This report follows an antibody Fv, a paired heavy and light variable domain, against a NIPSNAP domain-containing protein from Heimdallarchaeum. The chemical problem is a mixed surface: the site sets acidic and basic side chains around small greasy patches, so a binder has to match charges closely while still burying hydrophobic area. Structures here are computed models, and whether each substitution helps, hurts or changes nothing is likewise a computed judgement, not a measurement.

Target: MSKKPGIYYIVMFDWPEEVSSELSKKVREFHELVEKALWIREIVAASGGIGIGATSIWLFWLQDYTDLNKLLRSEEEISKFYHEWTKEMQNVETMVREEVIFV

Starting design (heavy chain, then light chain): VH: EVQLVESGGGLVQPGGSLRLSCAASGYTFPIKFMNWVRQAPGKGLEWVGDIKFSSGTANYNQNFKDRFTISRDKSKNTAYLQMNSLRAEDTAVYYCARPSQERRYSLALAYWGQGTLVTVSS VL: DIQMTQSPSSLSASVGDRVTITCRASESISSGLISNLNWFQQKPGKAPKLLIYSASSLQSGVPSRFSGSGSGTDFTLTISSLQPEDFATYYCHQDKLSTSAFGQGTKVEIK

Structure prediction before any mutation:
Amino acid sequence: MSKKPGIYYIVMFDWPEEVSSELSKKVREFHELVEKALWIREIVAASGGIGIGATSIWLFWLQDYTDLNKLLRSEEEISKFYHEWTKEMQNVETMVREEVIFV
Amino acid sequence: EVQLVESGGGLVQPGGSLRLSCAASGYTFPIKFMNWVRQAPGKGLEWVGDIKFSSGTANYNQNFKDRFTISRDKSKNTAYLQMNSLRAEDTAVYYCARPSQERRYSLALAYWGQGTLVTVSS
Amino acid sequence: DIQMTQSPSSLSASVGDRVTITCRASESISSGLISNLNWFQQKPGKAPKLLIYSASSLQSGVPSRFSGSGSGTDFTLTISSLQPEDFATYYCHQDKLSTSAFGQGTKVEIK
């Protein structure tokens, strides 16, 4: 049974100039929570490269906008970690794109 | 129903190679992680490694990293365990196992195959 | 790698007994909301069966006489009233991201 097309939630950001051990630990804890949230299909993290804009990207592959609300606006503890994470990062920009399926 | 079926076990001489397969069926959605676990006769369970199906990135128990390689074929819902330079101590039943999608924040291995026996003997 | 140590290695018990098995991790396996500790039961010739996930959550279809507790490095599996079908080997298992390990097992035998 094929998986229905999903959405990509993309967070572009820069790390702060100073990264404390506490911040590093919190980011690792957030990443672990994301990987263990089976309703998040995938996370892709990338950094560096060529181009204009923030140097880091985290892409969340989600099923639909209901799952996006779980990440952004729900009472789920993952939403609290998400907001703490983005609050600590710099130059945060977000976008949503819908998955394109080629047959 | 979710099913995991291992295959490819058998008798092999020390120094030989063998590739095991783990075919998954029952639900047609992205497998996030698949695990290999082995059990030598009369011994406990030993984690061999896992693979993230989306990226193909594998993690290994340090004891096996140089001799064993885990891979997958997403189109077949199948994971593979390539074992090289086999030794007598690699004799074991090899299981594949995966998490249930019903868990919120858990990768606990809810589904197990029947196991396939690998015997390394001259 | 994170080492998992179970205690005892084996025990003898009678039907109706309360059985307690402990598991210790070499470093904390609890992180935020996550307790990366699971318990498995295995009978001879069969694949392991998941009993407890996330330290204390009961797997579907598992009798309520099984319970789990603990956090950080110290975890406990309890069988409140041992039944004939509970004579088996029990394993704790940690699944912290990028790493996984089983305890050495605890064999529960009829007295």

Residues are numbered sequentially along each chain. On the target, the acidic residues E32, E35, E42, E76 and E77 lie near the basic K36 and R41, with L33, A37, L38, I78 and F81 supplying the greasy surface. In the starting model, heavy K32 and K52 and light D95 make polar or charged contacts, while heavy Y105 and L107 and light L33, I34 and L97 do most of the packing. Each round is compared with the template, the best design so far; the starting design is the first template.

**Round 1: heavy R103E**

Heavy R103E comes out ahead in the prediction and becomes the template. The position is in CDR-H3, and the substitution replaces a positive side chain with a negative one. Neither the arginine nor the glutamate holds a steady contact with the target, and nearby heavy L107 even loses its packing on target L38. The contacts therefore don't explain the gain.

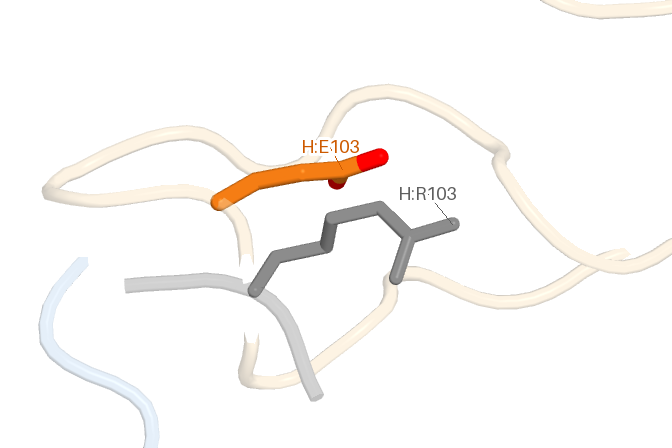
Heavy R103E, with the old side chain in gray, the new one in orange and target residues in blue, though none is close enough to be drawn. These views use one predicted model apiece and draw its polar contacts as dashes; the text goes by what most predictions agree on, which may be fewer bonds.

**Round 2: heavy L107W / light I34M**

This pair falls far behind the template in the prediction, and the template stays. Heavy L107, in CDR-H3, packs on target K36; light I34, in CDR-L1, packs on target E32, L33 and K36. The model finds no reliable placement for the variant, so only the contacts at risk are known. Tryptophan is much bulkier than leucine and may not fit, but with two substitutions made together the loss can't be assigned to either.

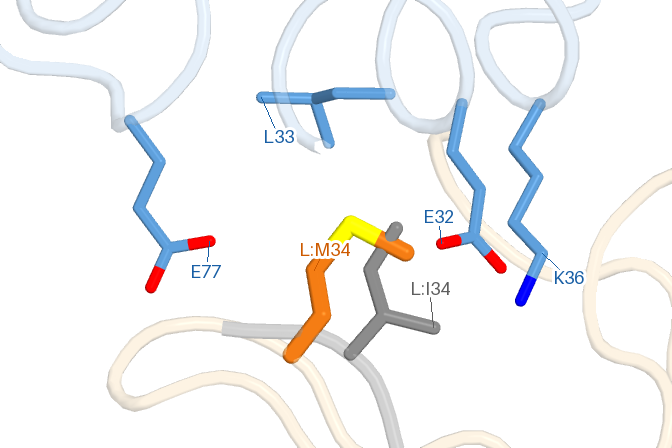
Light I34M beside target residues E32, L33, K36 and E77.

**Round 3: light L97T**

Light L97T is a far poorer predicted binder, so the template is unchanged. In CDR-L3, the leucine packs against target E35. Threonine is smaller and more polar, and probably offers too little greasy surface to replace that packing. The variant itself has no dependable modelled pose.

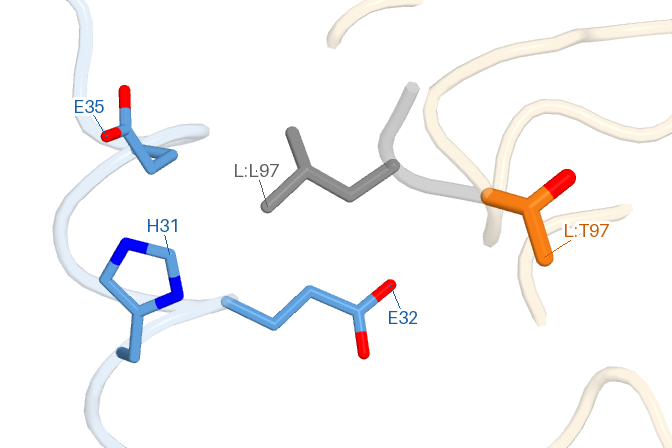
Light L97T, laid onto the earlier design's pose, near target residues H31, E32 and E35.

**Round 4: light L97H**

Again the prediction puts the variant far behind, and the template is kept. Histidine at light position 97 has a ring of reasonable size, but it is more polar than leucine. Along with the threonine result, this suggests that the position needs a greasy side chain, not just a filled space. Here too, the model can't settle how the variant would sit.

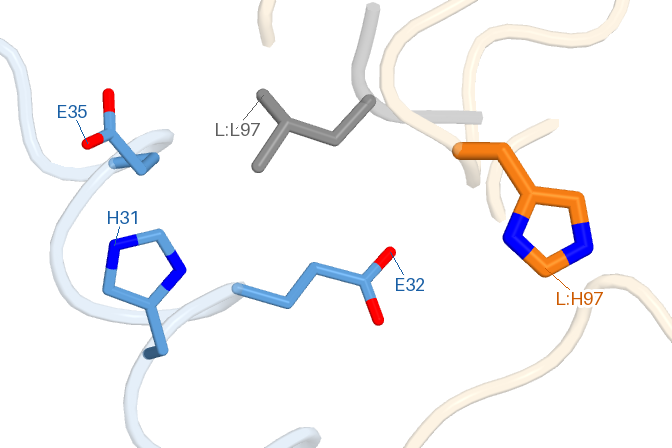
Light L97H near target residues H31, E32 and E35.

**Round 5: light D95K**

Light D95K comes out behind in the prediction and is not carried forward. The aspartate, in CDR-L3, forms a salt bridge with target K36, and its backbone also hydrogen-bonds to that lysine. Lysine reverses the charge, so the likely reason for the loss is that repulsion between two positive groups replaces an attraction. No trustworthy pose of the variant is available to confirm this.

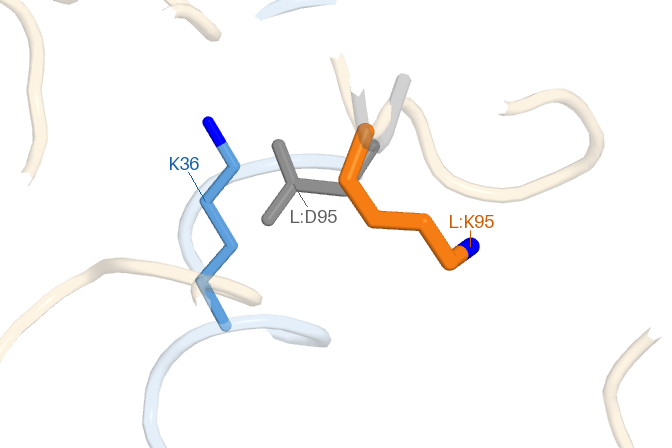
Light D95K facing target residue K36.

**Round 6: light L33I / light N36L**

Together these two CDR-L1 substitutions make a far poorer predicted binder; the template remains. Light L33 packs on target E77 and F81, and light N36 hydrogen-bonds to target E32 and K36. Leucine's side chain can't form those hydrogen bonds, which may be the larger problem, since isoleucine keeps position 33 greasy. The pair was not separated, however, and its pose is uncertain.

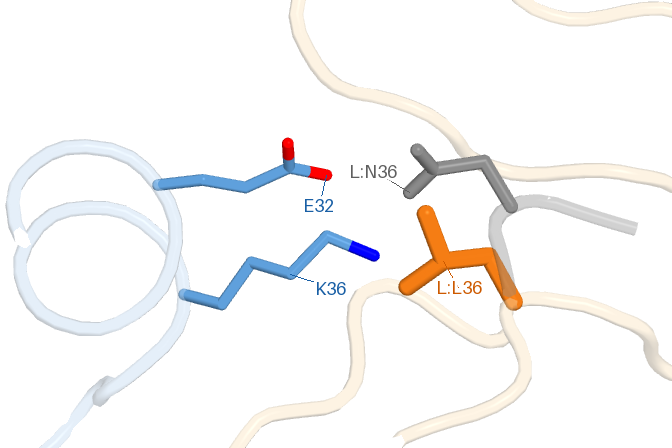
Light N36L near target residues E32 and K36.

**Round 7: heavy Q101R / heavy S106A**

The pair comes out behind in the prediction, leaving the template as it was. Both positions are in CDR-H3 and sit at the edge of the contact: heavy Q101 only grazes target L38 and W39, and heavy S106 only grazes target K36. Such slight contacts don't account for the loss, the variant's pose is unclear, and neither substitution can be singled out.

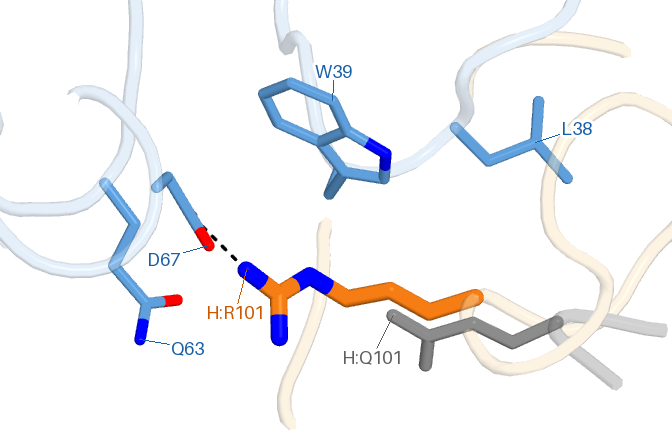
Heavy Q101R near target residues L38, W39, Q63 and D67.

**Round 8: heavy S54D**

Heavy S54D is a better predicted binder and becomes the template. In CDR-H2, the serine hydrogen-bonds to target E42. The aspartate gives up that bond, forms a salt bridge with target R41, and packs on R41 and W61. Elsewhere, heavy K32 now packs on target I40. The new pairing of opposite charges is the likely source of the gain.

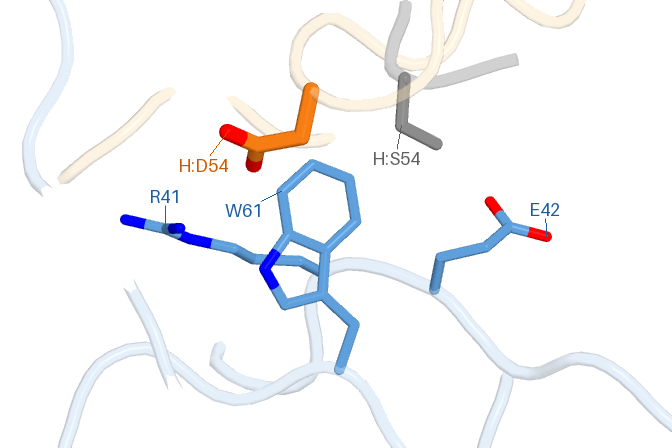
Heavy S54D near target residues R41, E42 and W61.

**Round 9: heavy K52Y / heavy Y105H**

Predicted binding drops far behind the template, which is retained. Heavy K52, in CDR-H2, forms salt bridges with target E35 and E42 and packs on E42. Heavy Y105, in CDR-H3, packs on target L33, A37 and I78 and hydrogen-bonds to E76 and to the backbone of I78. Tyrosine at position 52 lacks the positive charge that answers the two glutamates, a plausible reason for much of the loss. Still, both residues are well engaged, the round doesn't separate them, and the variant can't be placed with confidence.

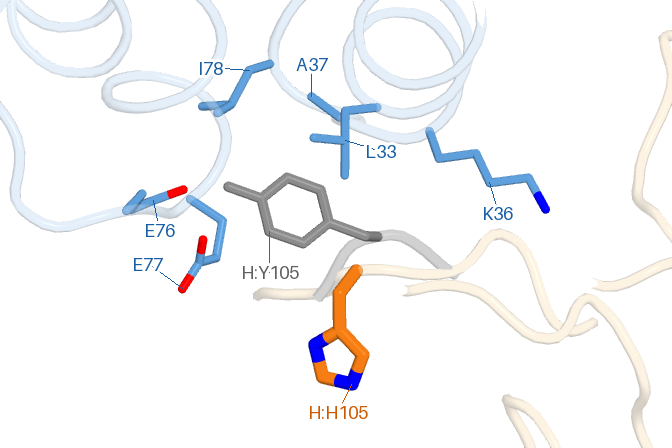
Heavy Y105H, laid onto the earlier design's pose, near target residues L33, K36, A37, E76, E77 and I78.

**Round 10: heavy F33Y / light I34L**

This pair comes out ahead in the prediction and is carried forward as the template. Heavy F33, in CDR-H1, only brushes target E35 and L38; tyrosine there hydrogen-bonds to both the side chain and the backbone of E35 and packs on L38. Light L34 keeps the isoleucine's packing on target E32, L33 and K36. Heavy R104 also gains a salt bridge with target E77. The tyrosine's added hydroxyl is the clearest candidate for the gain, though the two substitutions were not tested apart.

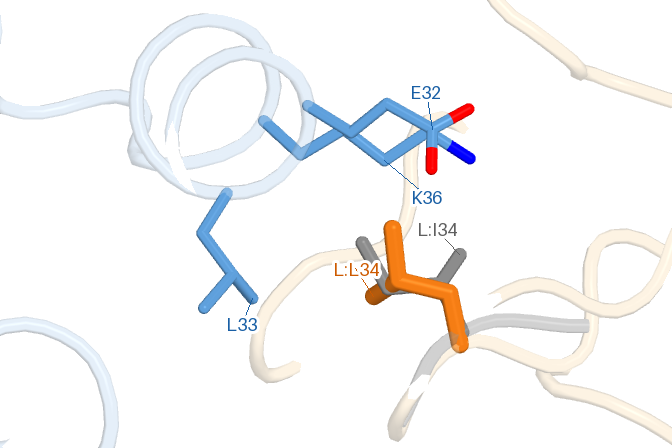
Light I34L near target residues E32, L33 and K36.

**Round 11: heavy K52N / heavy R104H**

The double variant is a far poorer predicted binder, and the template stands. It changes two positive side chains that both meet acid: heavy K52 bridges target E35 and E42, and heavy R104, in CDR-H3, bridges target E77. Asparagine is neutral, so the pairing at position 52 is presumably lost. How much the histidine adds to the damage is unknown, and the model commits to no pose.

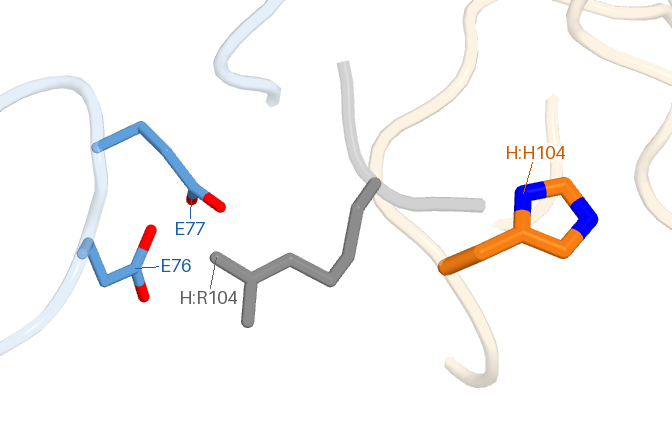
Heavy R104H, laid onto the earlier design's pose, near target residues E76 and E77.

**Round 12: light L33P**

Light L33P comes out level with the template in the prediction, so the template is not replaced. Proline keeps the leucine's packing on target E77 and F81 and adds contact with target L33. Meanwhile, the salt bridge between heavy R104 and target E77 disappears. The gain and the loss may roughly cancel.

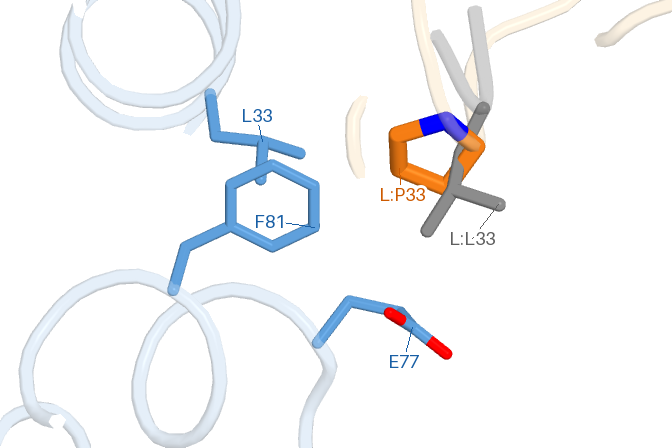
Light L33P near target residues L33, E77 and F81.

**Round 13: heavy P30G / light L33P**

With both substitutions present, the design is a better predicted binder and becomes the template. Heavy P30, in CDR-H1, packs on target Q63; glycine gives that up and only grazes target K3. Light P33 packs on target L33, E77 and F81, as in the previous round. Heavy E103 now packs on target W39, but three contacts go: heavy Y33 packing on L38, the heavy R104 salt bridge with E77, and the heavy Y105 hydrogen bond to the backbone of I78. Since light L33P alone is neutral, the gain seems to depend on heavy P30G, either by itself or in combination. The contacts don't show why.

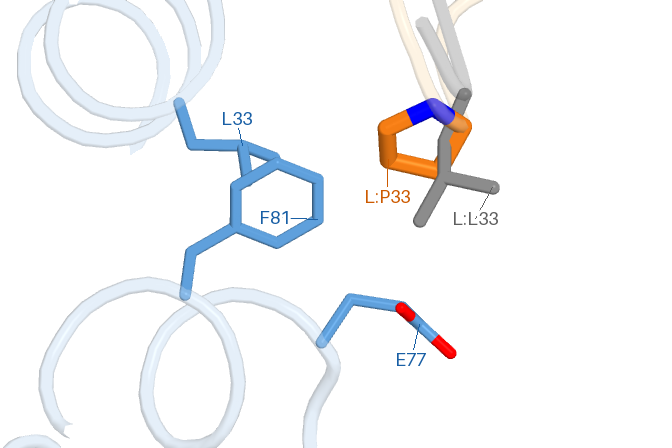
Light L33P, in the design that also carries heavy P30G, near target residues L33, E77 and F81.

**Round 14: heavy Y105W**

Heavy Y105W comes out behind in the prediction, and the template is kept. The tyrosine packs on target L33, K36, A37, E76 and I78 and hydrogen-bonds to W39 and E76. Tryptophan retains most of the packing but loses contact with K36 and both hydrogen bonds. Those lost polar contacts are the likely cost.

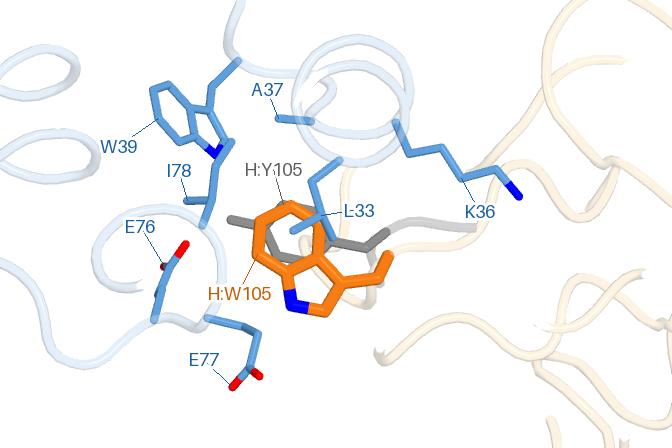
Heavy Y105W near target residues L33, K36, A37, W39, E76, E77 and I78.

**Round 15: heavy K52Y / light K96H**

This combination is a far poorer predicted binder, so the template doesn't change. Heavy K52 again holds salt bridges to target E35 and E42, while light K96, in CDR-L3, makes only slight contact with target E32 and K36. Loss of the charge at heavy position 52 is the likelier cause, although the pair is not split and has no firm pose.

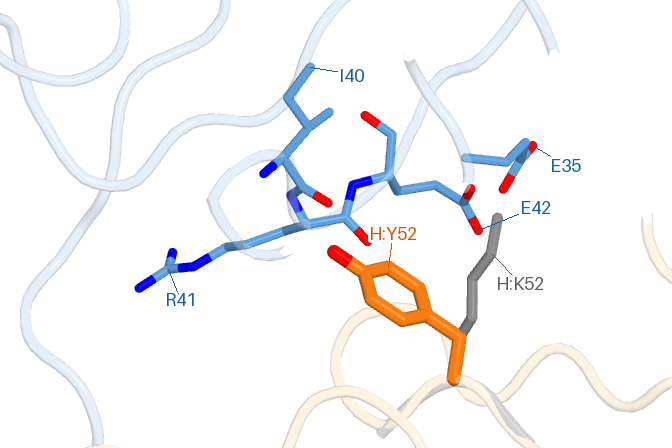
Heavy K52Y, laid onto the earlier design's pose, near target residues E35, I40, R41 and E42.

**Round 16: heavy L107W**

Tested alone, heavy L107W lands far behind in the prediction, and the template is retained. The leucine packs on target K36. Tryptophan is also greasy, so its extra bulk is the probable difficulty, though no reliable pose shows a clash. The result also indicates that this substitution could account for the loss in round 2, without clearing light I34M.

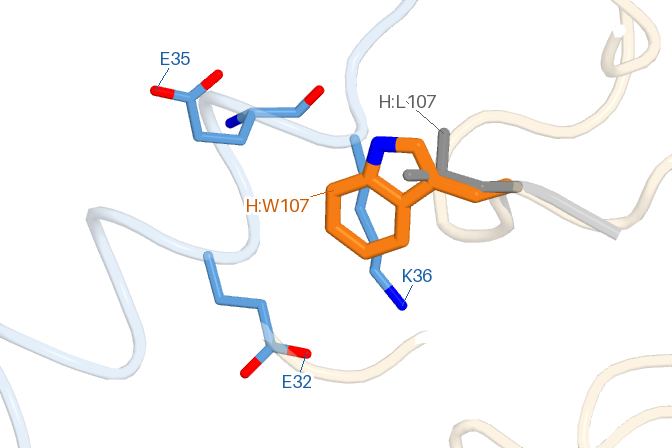
Heavy L107W, laid onto the earlier design's pose, near target residues E32, E35 and K36.

**The resulting design**

The best design overall is the template set in round 13. It carries heavy P30G, F33Y, S54D and R103E with light L33P and I34L, and is a far better predicted binder than the starting design.

Final design (heavy chain, then light chain): VH: EVQLVESGGGLVQPGGSLRLSCAASGYTFGIKYMNWVRQAPGKGLEWVGDIKFDSGTANYNQNFKDRFTISRDKSKNTAYLQMNSLRAEDTAVYYCARPSQEERYSLALAYWGQGTLVTVSS VL: DIQMTQSPSSLSASVGDRVTITCRASESISSGPLSNLNWFQQKPGKAPKLLIYSASSLQSGVPSRFSGSGSGTDFTLTISSLQPEDFATYYCHQDKLSTSAFGQGTKVEIK

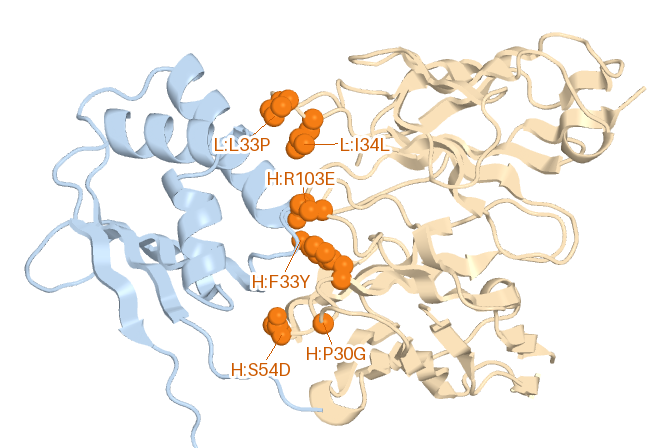
The whole final complex, with the target in pale blue, the binder in pale orange and the side chains that differ from the start as orange spheres.

**What this target wants from a binder**

The predictions favor matching the target's charges first. Heavy position 52 appears to want lysine against target E35 and E42: every variant without it falls far behind, though always alongside a second substitution. Heavy position 54 favors a negative side chain facing target R41, and light position 95 favors aspartate over lysine opposite target K36.

Next comes greasy packing of the right size. Light position 97 favors leucine over threonine or histidine. Heavy position 107 favors leucine over the bulkier tryptophan. Light position 34 accepts leucine in place of isoleucine, while light position 33 tolerates proline.

Some places call for a side chain that both packs and hydrogen-bonds. Tyrosine suits heavy position 105 better than tryptophan, and probably heavy position 33 better than phenylalanine. Light N36 is worth keeping for its hydrogen bonds, although its replacement was tested only as part of a pair.

The predictions also favor heavy E103 and, with light P33 present, heavy G30, for reasons the contacts leave largely open. What to avoid is reversing a matched charge, putting polar groups where leucine packs, or adding bulk at heavy position 107.